# A nanobody interface on Ribonuclease HI

A loop tyrosine, offering both an aromatic ring and hydrogen bonding, marks this site on Ribonuclease HI from Staphylococcaceae. The starting nanobody places CDR3 against the tyrosine and neighbouring helices, CDR2 beside a loop aspartate, and its framework across the target's strands. All structures and effects described here are computed predictions, and real binding may differ.

Target sequence: MALIYIDAAARQNPVYAAGAAVINDEGTRHEFKFDLGALDNHEAEWAVLDKAVDEVIALNITSVIIHTDSKIISDSFDRYFVKNKKFQPYFNSVRRKSAGFDLFLVSHTPRNRNKSADHLAKEALYKYTKK

Starting nanobody: QVQLQESGGGLVQAGGSLRLTCALSERILRTRNLGWFRQPPGKEREFVASLSKRRGRTHYTDSVKGRFTISRDNAENTLYLQMNSLKTEDTAVYYCAAIPPMGTDDPDARNYWGQGTQVTVSS

Co-folded model of the target and the binder:
């Protein structure tokens, strides 16, 4: 059973986003940073989730609780439905990739309990946009 | 419409035991991964235990390992949480949950949550 914390960071002028995942797998910590390109903050949150699931699979983890400060994402998985066509490709990709999992839950976590992922996402944004 | 209903909560002294029961339909029991979650006072809902559909694998949060046992009774369409050696920090509203396998073709692919049962552990 792994606890995963995800977050995205985005900027304007130009539009750019980065993401991070912190994976706590039975006392082993993994940290990932993602270059997301020119995504807005909302789409970036979905992209981070999708990329974090790739890393979870590569680690051979099949039971996860994913923590996000995006209420929209957690609600979408709770009701197993995404209305907004912009986000449907991310939802469907995650659904397909995690089909063999023993547990897959996306839980809303207040930002103040997601500080490590927030910090890493901001570090990633600086890294991918430095001049 | 009630799909999952918890019972068995109450007030108990530290070191005591309770067994929580979750009544659910045969269809939900047969088609979903099952779990217990809890919401301590002033905190977010947190994972306690799960029982996978496919392999019957159990998972526990570290703070309850060795004290809590998740199990099911298919004949009674019931999920259980046996809670032993209770501590004051186990005080919470406990929820049962039924979570479909990801990628299911089931038209009813929602997560189902119970209404919650209060467990209070006094020192």

Each mutant is compared with the parent sequence, meaning the best design up to that point. Replacements are always in the binder.

## CDR2 and the CDR3 tip

R55->G removes a CDR2 side chain that forms a salt bridge with target D102. Binding is predicted to be essentially unchanged, and the parent sequence stays. The glycine makes no stable contact, and binder R110 and W113 also lose contacts, so this salt bridge appears dispensable.

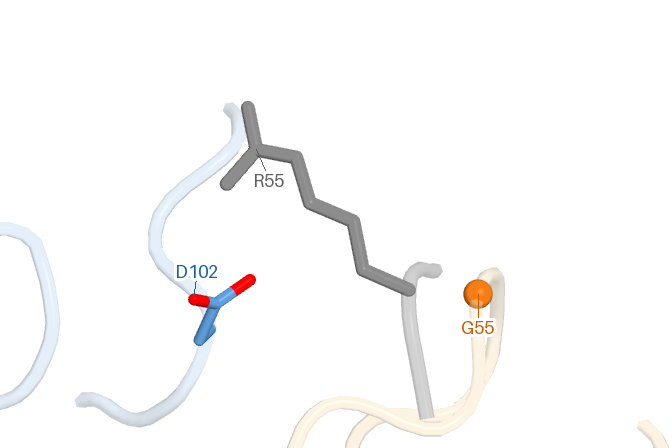
R55->G beside target D102, with the old side chain gray, the new one orange and the target blue. The close-ups each come from a single predicted structure, whose polar contacts are dashed; the text counts only contacts that most of the models share.

M102->L and A109->K together alter CDR3, where the methionine lies against target F77, Y80, R95, S98 and F104, and the alanine against Y80. Checked in silico, the pair looks like a large downgrade. The mutant cannot be placed on the target with confidence, so contacts offer no explanation and neither replacement can be singled out.

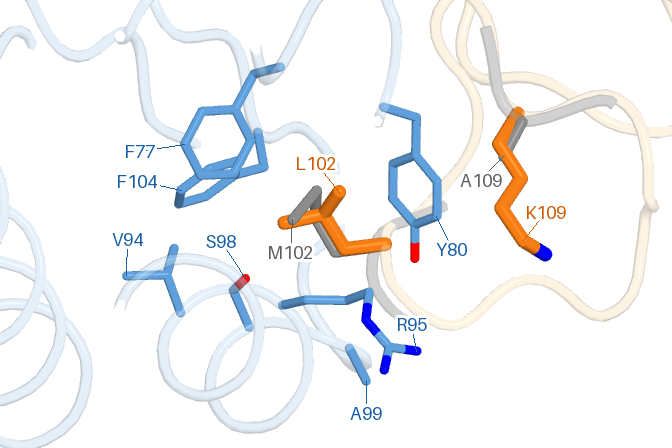
M102->L and A109->K, with target F77, Y80, R95, S98 and F104.

R54->N changes a CDR2 arginine that only grazes target G100 and D102. The mutant's predicted binding parallels that of the parent sequence, which is retained. The asparagine just brushes D102, suggesting a peripheral position.

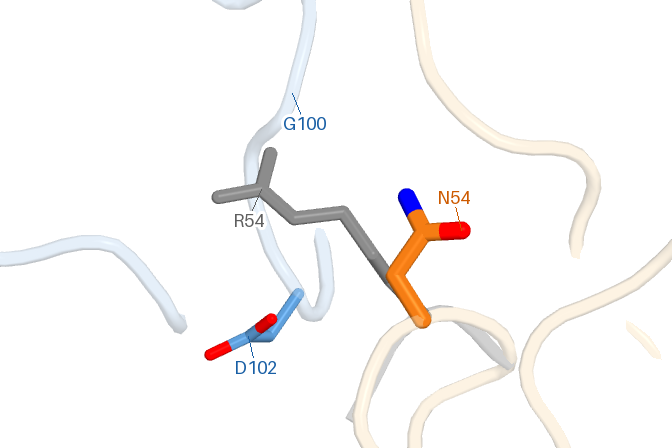
R54->N near target G100 and D102.

R54->I replaces the same arginine, while T104->M replaces a CDR3 threonine in faint contact with target Y80. The model indicates improved binding, and both enter the parent sequence. The isoleucine rests on target G100, the methionine backbone hydrogen-bonds to target R95, and binder P100 meets target Y80. This mutant alone cannot apportion the gain.

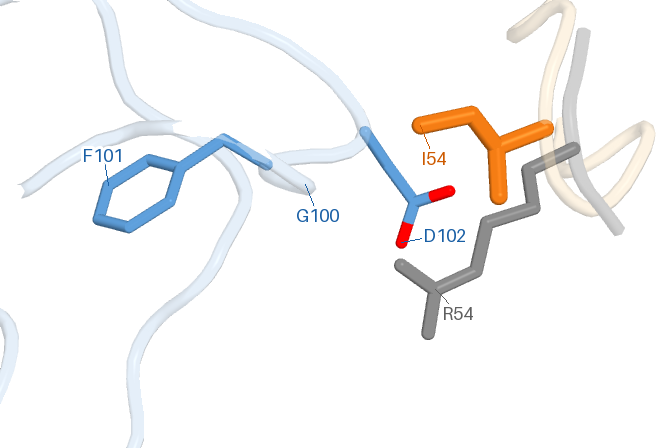
R54->I with target G100, F101 and D102.

H59->S removes a CDR2 histidine that contacts target M1, S63 and L103 and hydrogen-bonds to S63, while M102->D takes the CDR3 methionine from its largely aromatic patch. In predicted binding, the mutant is severely impaired. The serine scarcely reaches target M1, the aspartate lies against target A99, and the recently gained contacts of binder P100 and M104 vanish. Losing the histidine ring and offering a charge to an aromatic surface could both contribute.

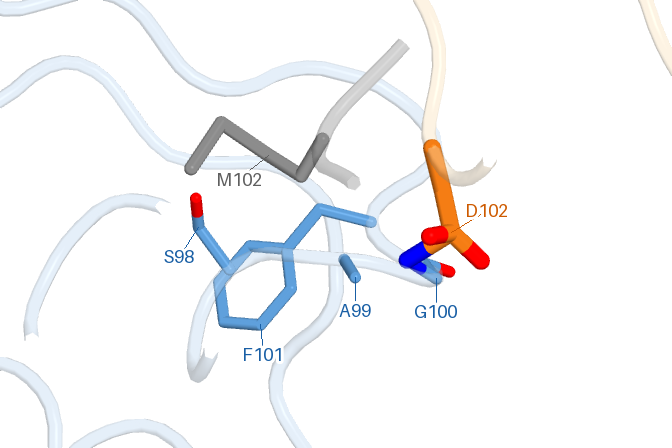
M102->D with target S98, A99, G100 and F101, the old binder overlaid on the new pose.

I54->R restores arginine where isoleucine touches target G100. Computationally, this looks like a wash, and the isoleucine stays. The arginine hydrogen-bonds to the G100 backbone, apparently an even trade. Because this mutant differs from the start only by T104->M, that replacement probably accounts for the earlier gain.

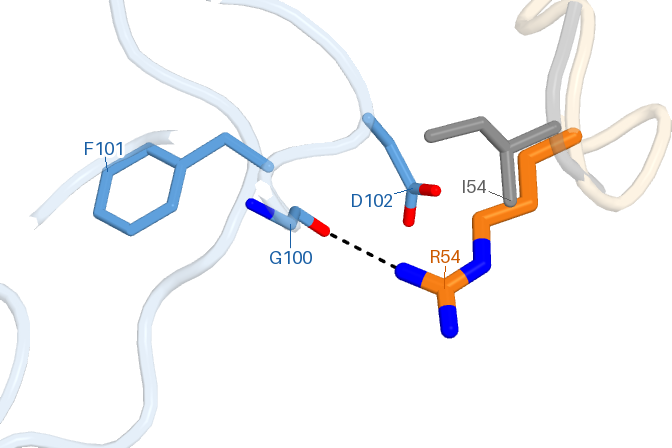
I54->R with target G100, F101 and D102.

## The aromatic patch

M102->P puts a rigid ring in place of the flexible chain spanning target F77, Y80, R95, S98 and F104. The mutant is predicted to outperform the parent sequence and succeeds it. The proline sits against target S98, F101 and F104, and framework E44 gains a hydrogen bond to target H108, although binder S52 and P100 lose contacts. Proline restricts the backbone, so a better-set loop may outweigh the shorter reach.

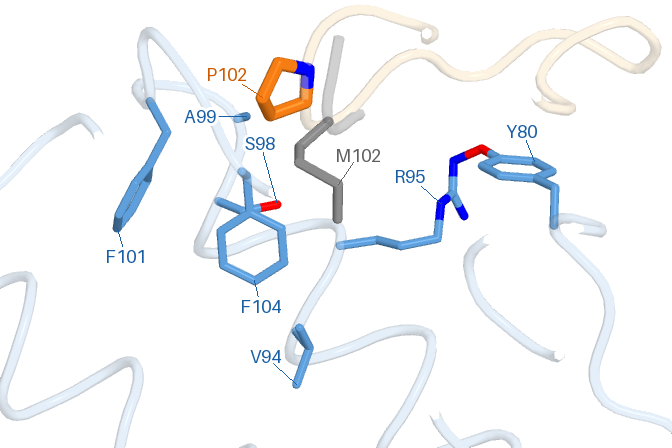
M102->P among target Y80, R95, S98, F101 and F104.

P102->L exchanges that proline, on target S98, F101 and F104, for a branched hydrophobic residue. The model returns impaired binding, and proline is kept. Leucine recovers the methionine's partners and adds a backbone hydrogen bond to target R95, but the bond from binder E44 to target H108 is lost. Broad coverage of the patch seems to matter less than loop shape.

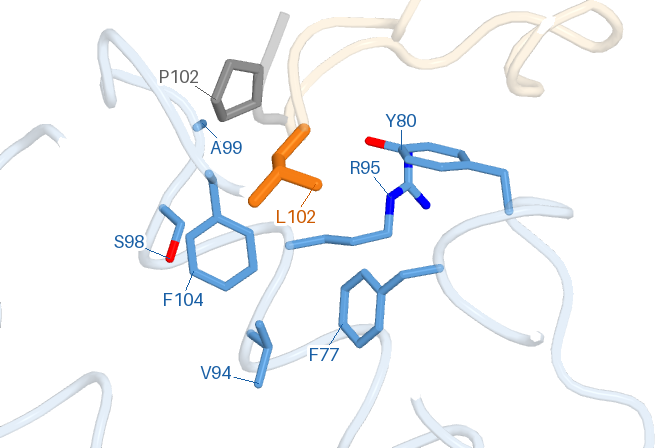
P102->L among target F77, Y80, R95, S98 and F104.

## The aspartate loop

R57->I replaces a CDR2 arginine lying against target D102. Predicted binding is weakened, and the arginine stays. The isoleucine hardly meets D102, while binder E44, F47 and H59 each lose a contact with the target's strands. A long, positive side chain probably suits this acidic neighbour better than a nonpolar one.

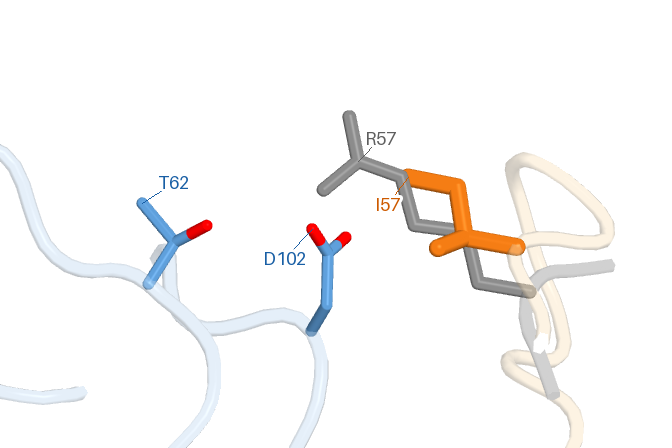
R57->I with target T62 and D102.

I54->R recurs in the proline-containing parent sequence, where the isoleucine has no persistent target contact. In silico, it makes little difference and is not adopted. The arginine skims target A99 through D102; binder K65 gains a salt bridge with target E26, while binder M104 loses a backbone hydrogen bond to target Y80. The position again appears tolerant.

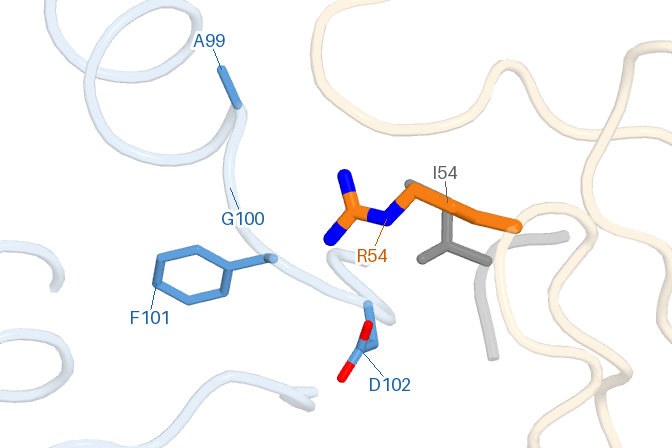
I54->R along target A99, G100, F101 and D102.

## CDR3 along the helix

G103->M adds a side chain to a glycine that lightly touches target R95, S98 and A99. The mutant's modelled binding falls short of the parent sequence. The methionine lies on target R95, R96 and A99, but binder E44, F47 and H59 lose strand contacts, and binder D62 approaches the like-charged target E26 even as binder K65 pairs with it. Bulk here may shift the whole nanobody.

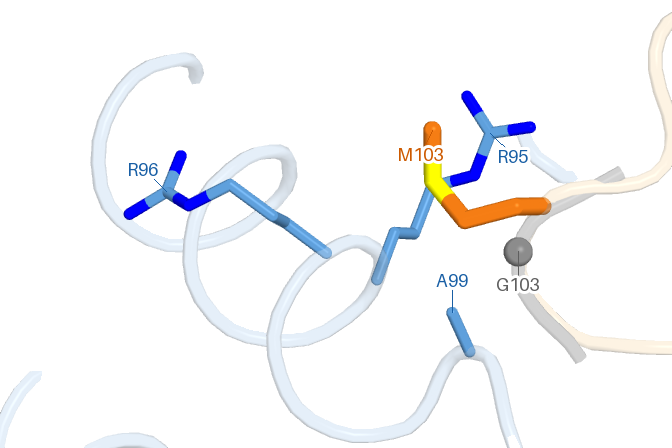
G103->M against target R95, R96 and A99.

M104->S shortens a residue whose backbone hydrogen-bonds to target Y80 and R95. The prediction is improved binding, and serine is carried forward. The backbone bond to Y80 persists without the one to R95, binder P100 returns to Y80, and the backbone of binder G103 bonds to target S98. Since methionine and serine both engage through the backbone, they may allow a loop shape that the original β-branched threonine disfavors, with the smaller serine fitting more easily.

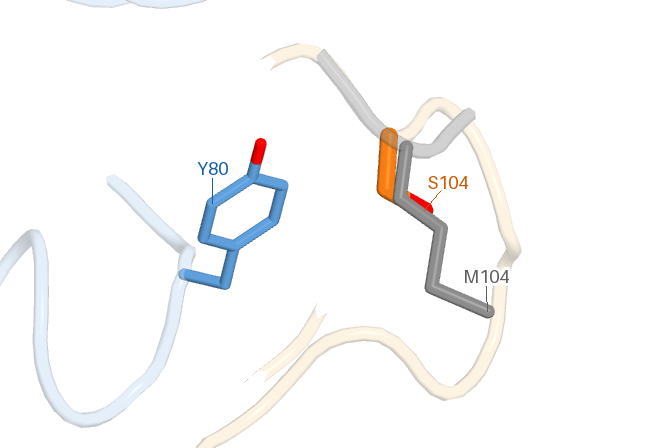
M104->S beside target Y80.

K53->A removes a CDR2 lysine without a stable target partner, and G103->D replaces the glycine now bonded to target S98. Binding is predicted to be greatly impaired. The alanine also lacks a partner, while the aspartate contacts target A99 and gives up the S98 bond. Binder P102 gains a backbone bond to target R95, but framework E44 and F47 lose strand contacts. The resemblance to G103->M points to loss of the glycine, though the two replacements are not separated.

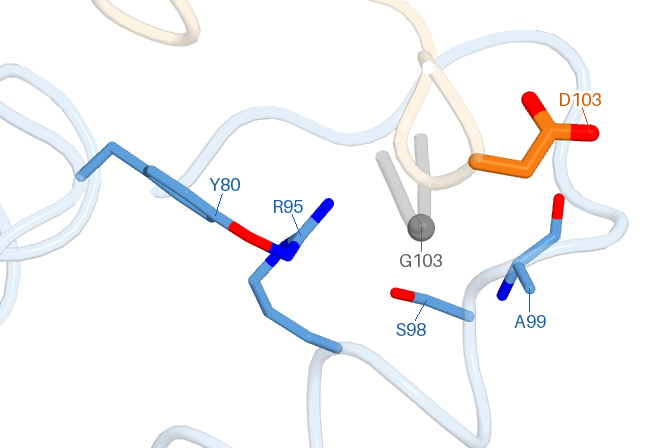
G103->D with target Y80, R95, S98 and A99.

P102->M restores the original residue where proline meets target S98, F101 and F104. Checked computationally, this looks like a downgrade, so proline remains. Methionine regains its former partners, and some contacts appear elsewhere, but binder E44, I99 and P100 lose packing with target H108, L105 and Y80, respectively. This again suggests that proline helps seat the surrounding interface.

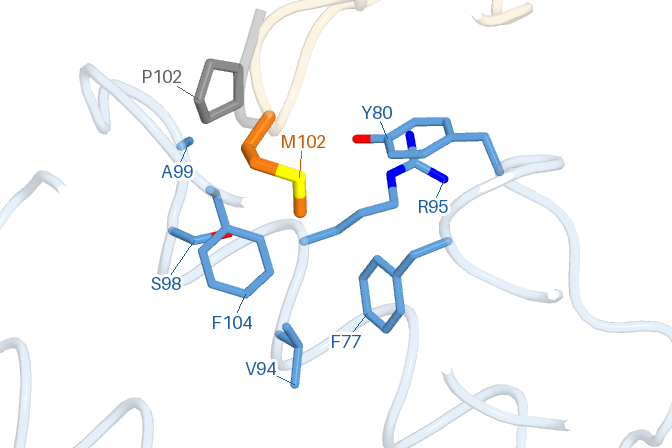
P102->M among target F77, Y80, R95, S98 and F104.

## The flanks of the site

H59->Y replaces the histidine on target M1, S63 and L103, and R110->Y replaces a CDR3 arginine resting on target R79. The mutant is expected to underperform the parent sequence and is set aside. Binder Y59 keeps those neighbours but hydrogen-bonds to target D102 instead of S63, while binder Y110 still meets R79. Framework contacts with target L105 and P110 are lost, as is the binder R55 salt bridge. The larger ring at position 59 may displace the framework, but either replacement could be responsible.

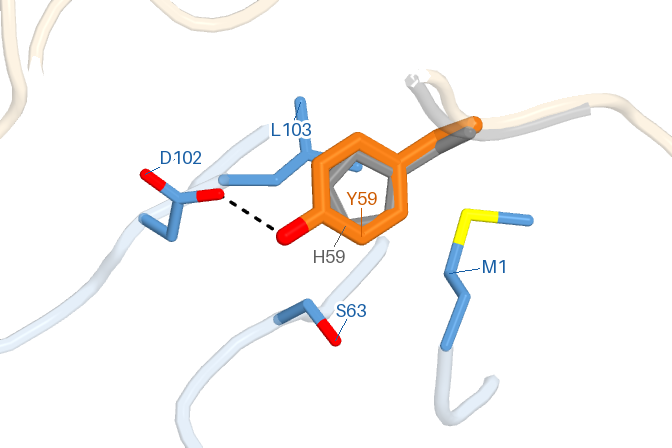
H59->Y with target M1, S63, D102 and L103.

R110->K shortens the side chain on target R79 while preserving its charge. The model gives essentially unaltered binding, and arginine is retained. Lysine makes the same contact, probably through its aliphatic stem. The salt bridge from binder R55 to target D102 disappears, again without evident cost.

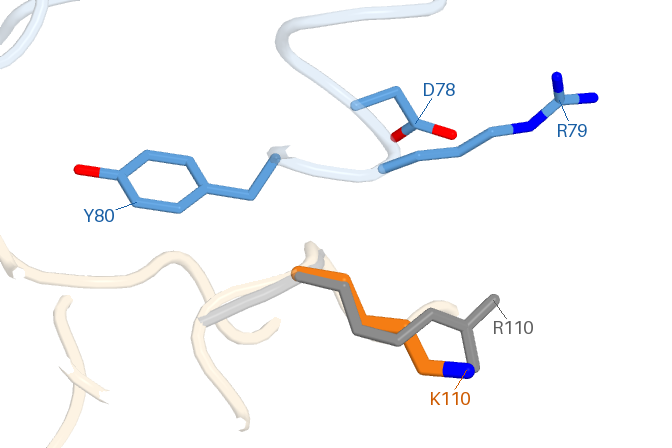
R110->K with target D78, R79 and Y80.

## The whole interface

The best design carries R54->I, M102->P and T104->S. It is predicted to bind far better than the start, with a confidently modelled interface.

Final nanobody: QVQLQESGGGLVQAGGSLRLTCALSERILRTRNLGWFRQPPGKEREFVASLSKIRGRTHYTDSVKGRFTISRDNAENTLYLQMNSLKTEDTAVYYCAAIPPPGSDDPDARNYWGQGTQVTVSS

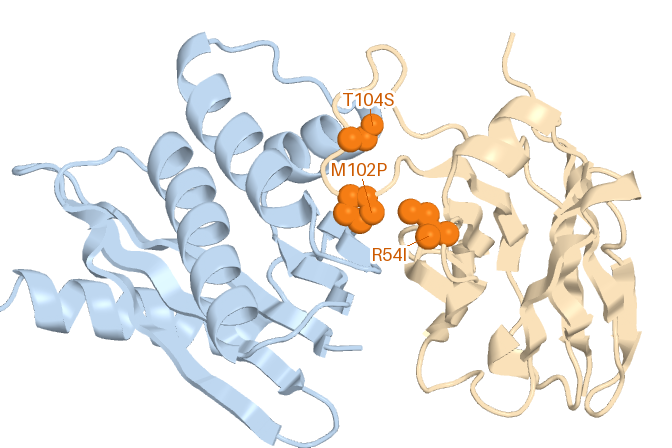
The final complex, with the target pale blue, the binder pale orange and side chains that differ from the start as orange spheres.

The predictions favor a compact CDR3 tip: proline at binder position 102 against target S98, F101 and F104, then glycine at 103 and serine at 104, whose backbones hydrogen-bond to target S98 and Y80. In CDR2 they favor arginine at 57, which forms a salt bridge with target D102 in the final complex. Histidine at 59, bonded to target S63, also seems worth keeping, although it is only changed in double mutants.

Other modelled contacts complete the interface without being individually tested. Hydrophobic binder F37, F47 and I99 cover target L105, small P100 and A109 meet target Y80, N111 and W113 hydrogen-bond to target D78, and E44 bonds to target H108.

Binder positions 54 and 55 tolerate the replacements tried, and 110 accepts lysine. The predictions disfavor leucine or methionine in place of proline 102, bulk at 103, isoleucine at 57 and, less certainly, aspartate at 102 or 103. Above all, they argue against gaining local side-chain contact at the CDR3 tip at the expense of contacts along the target's strands.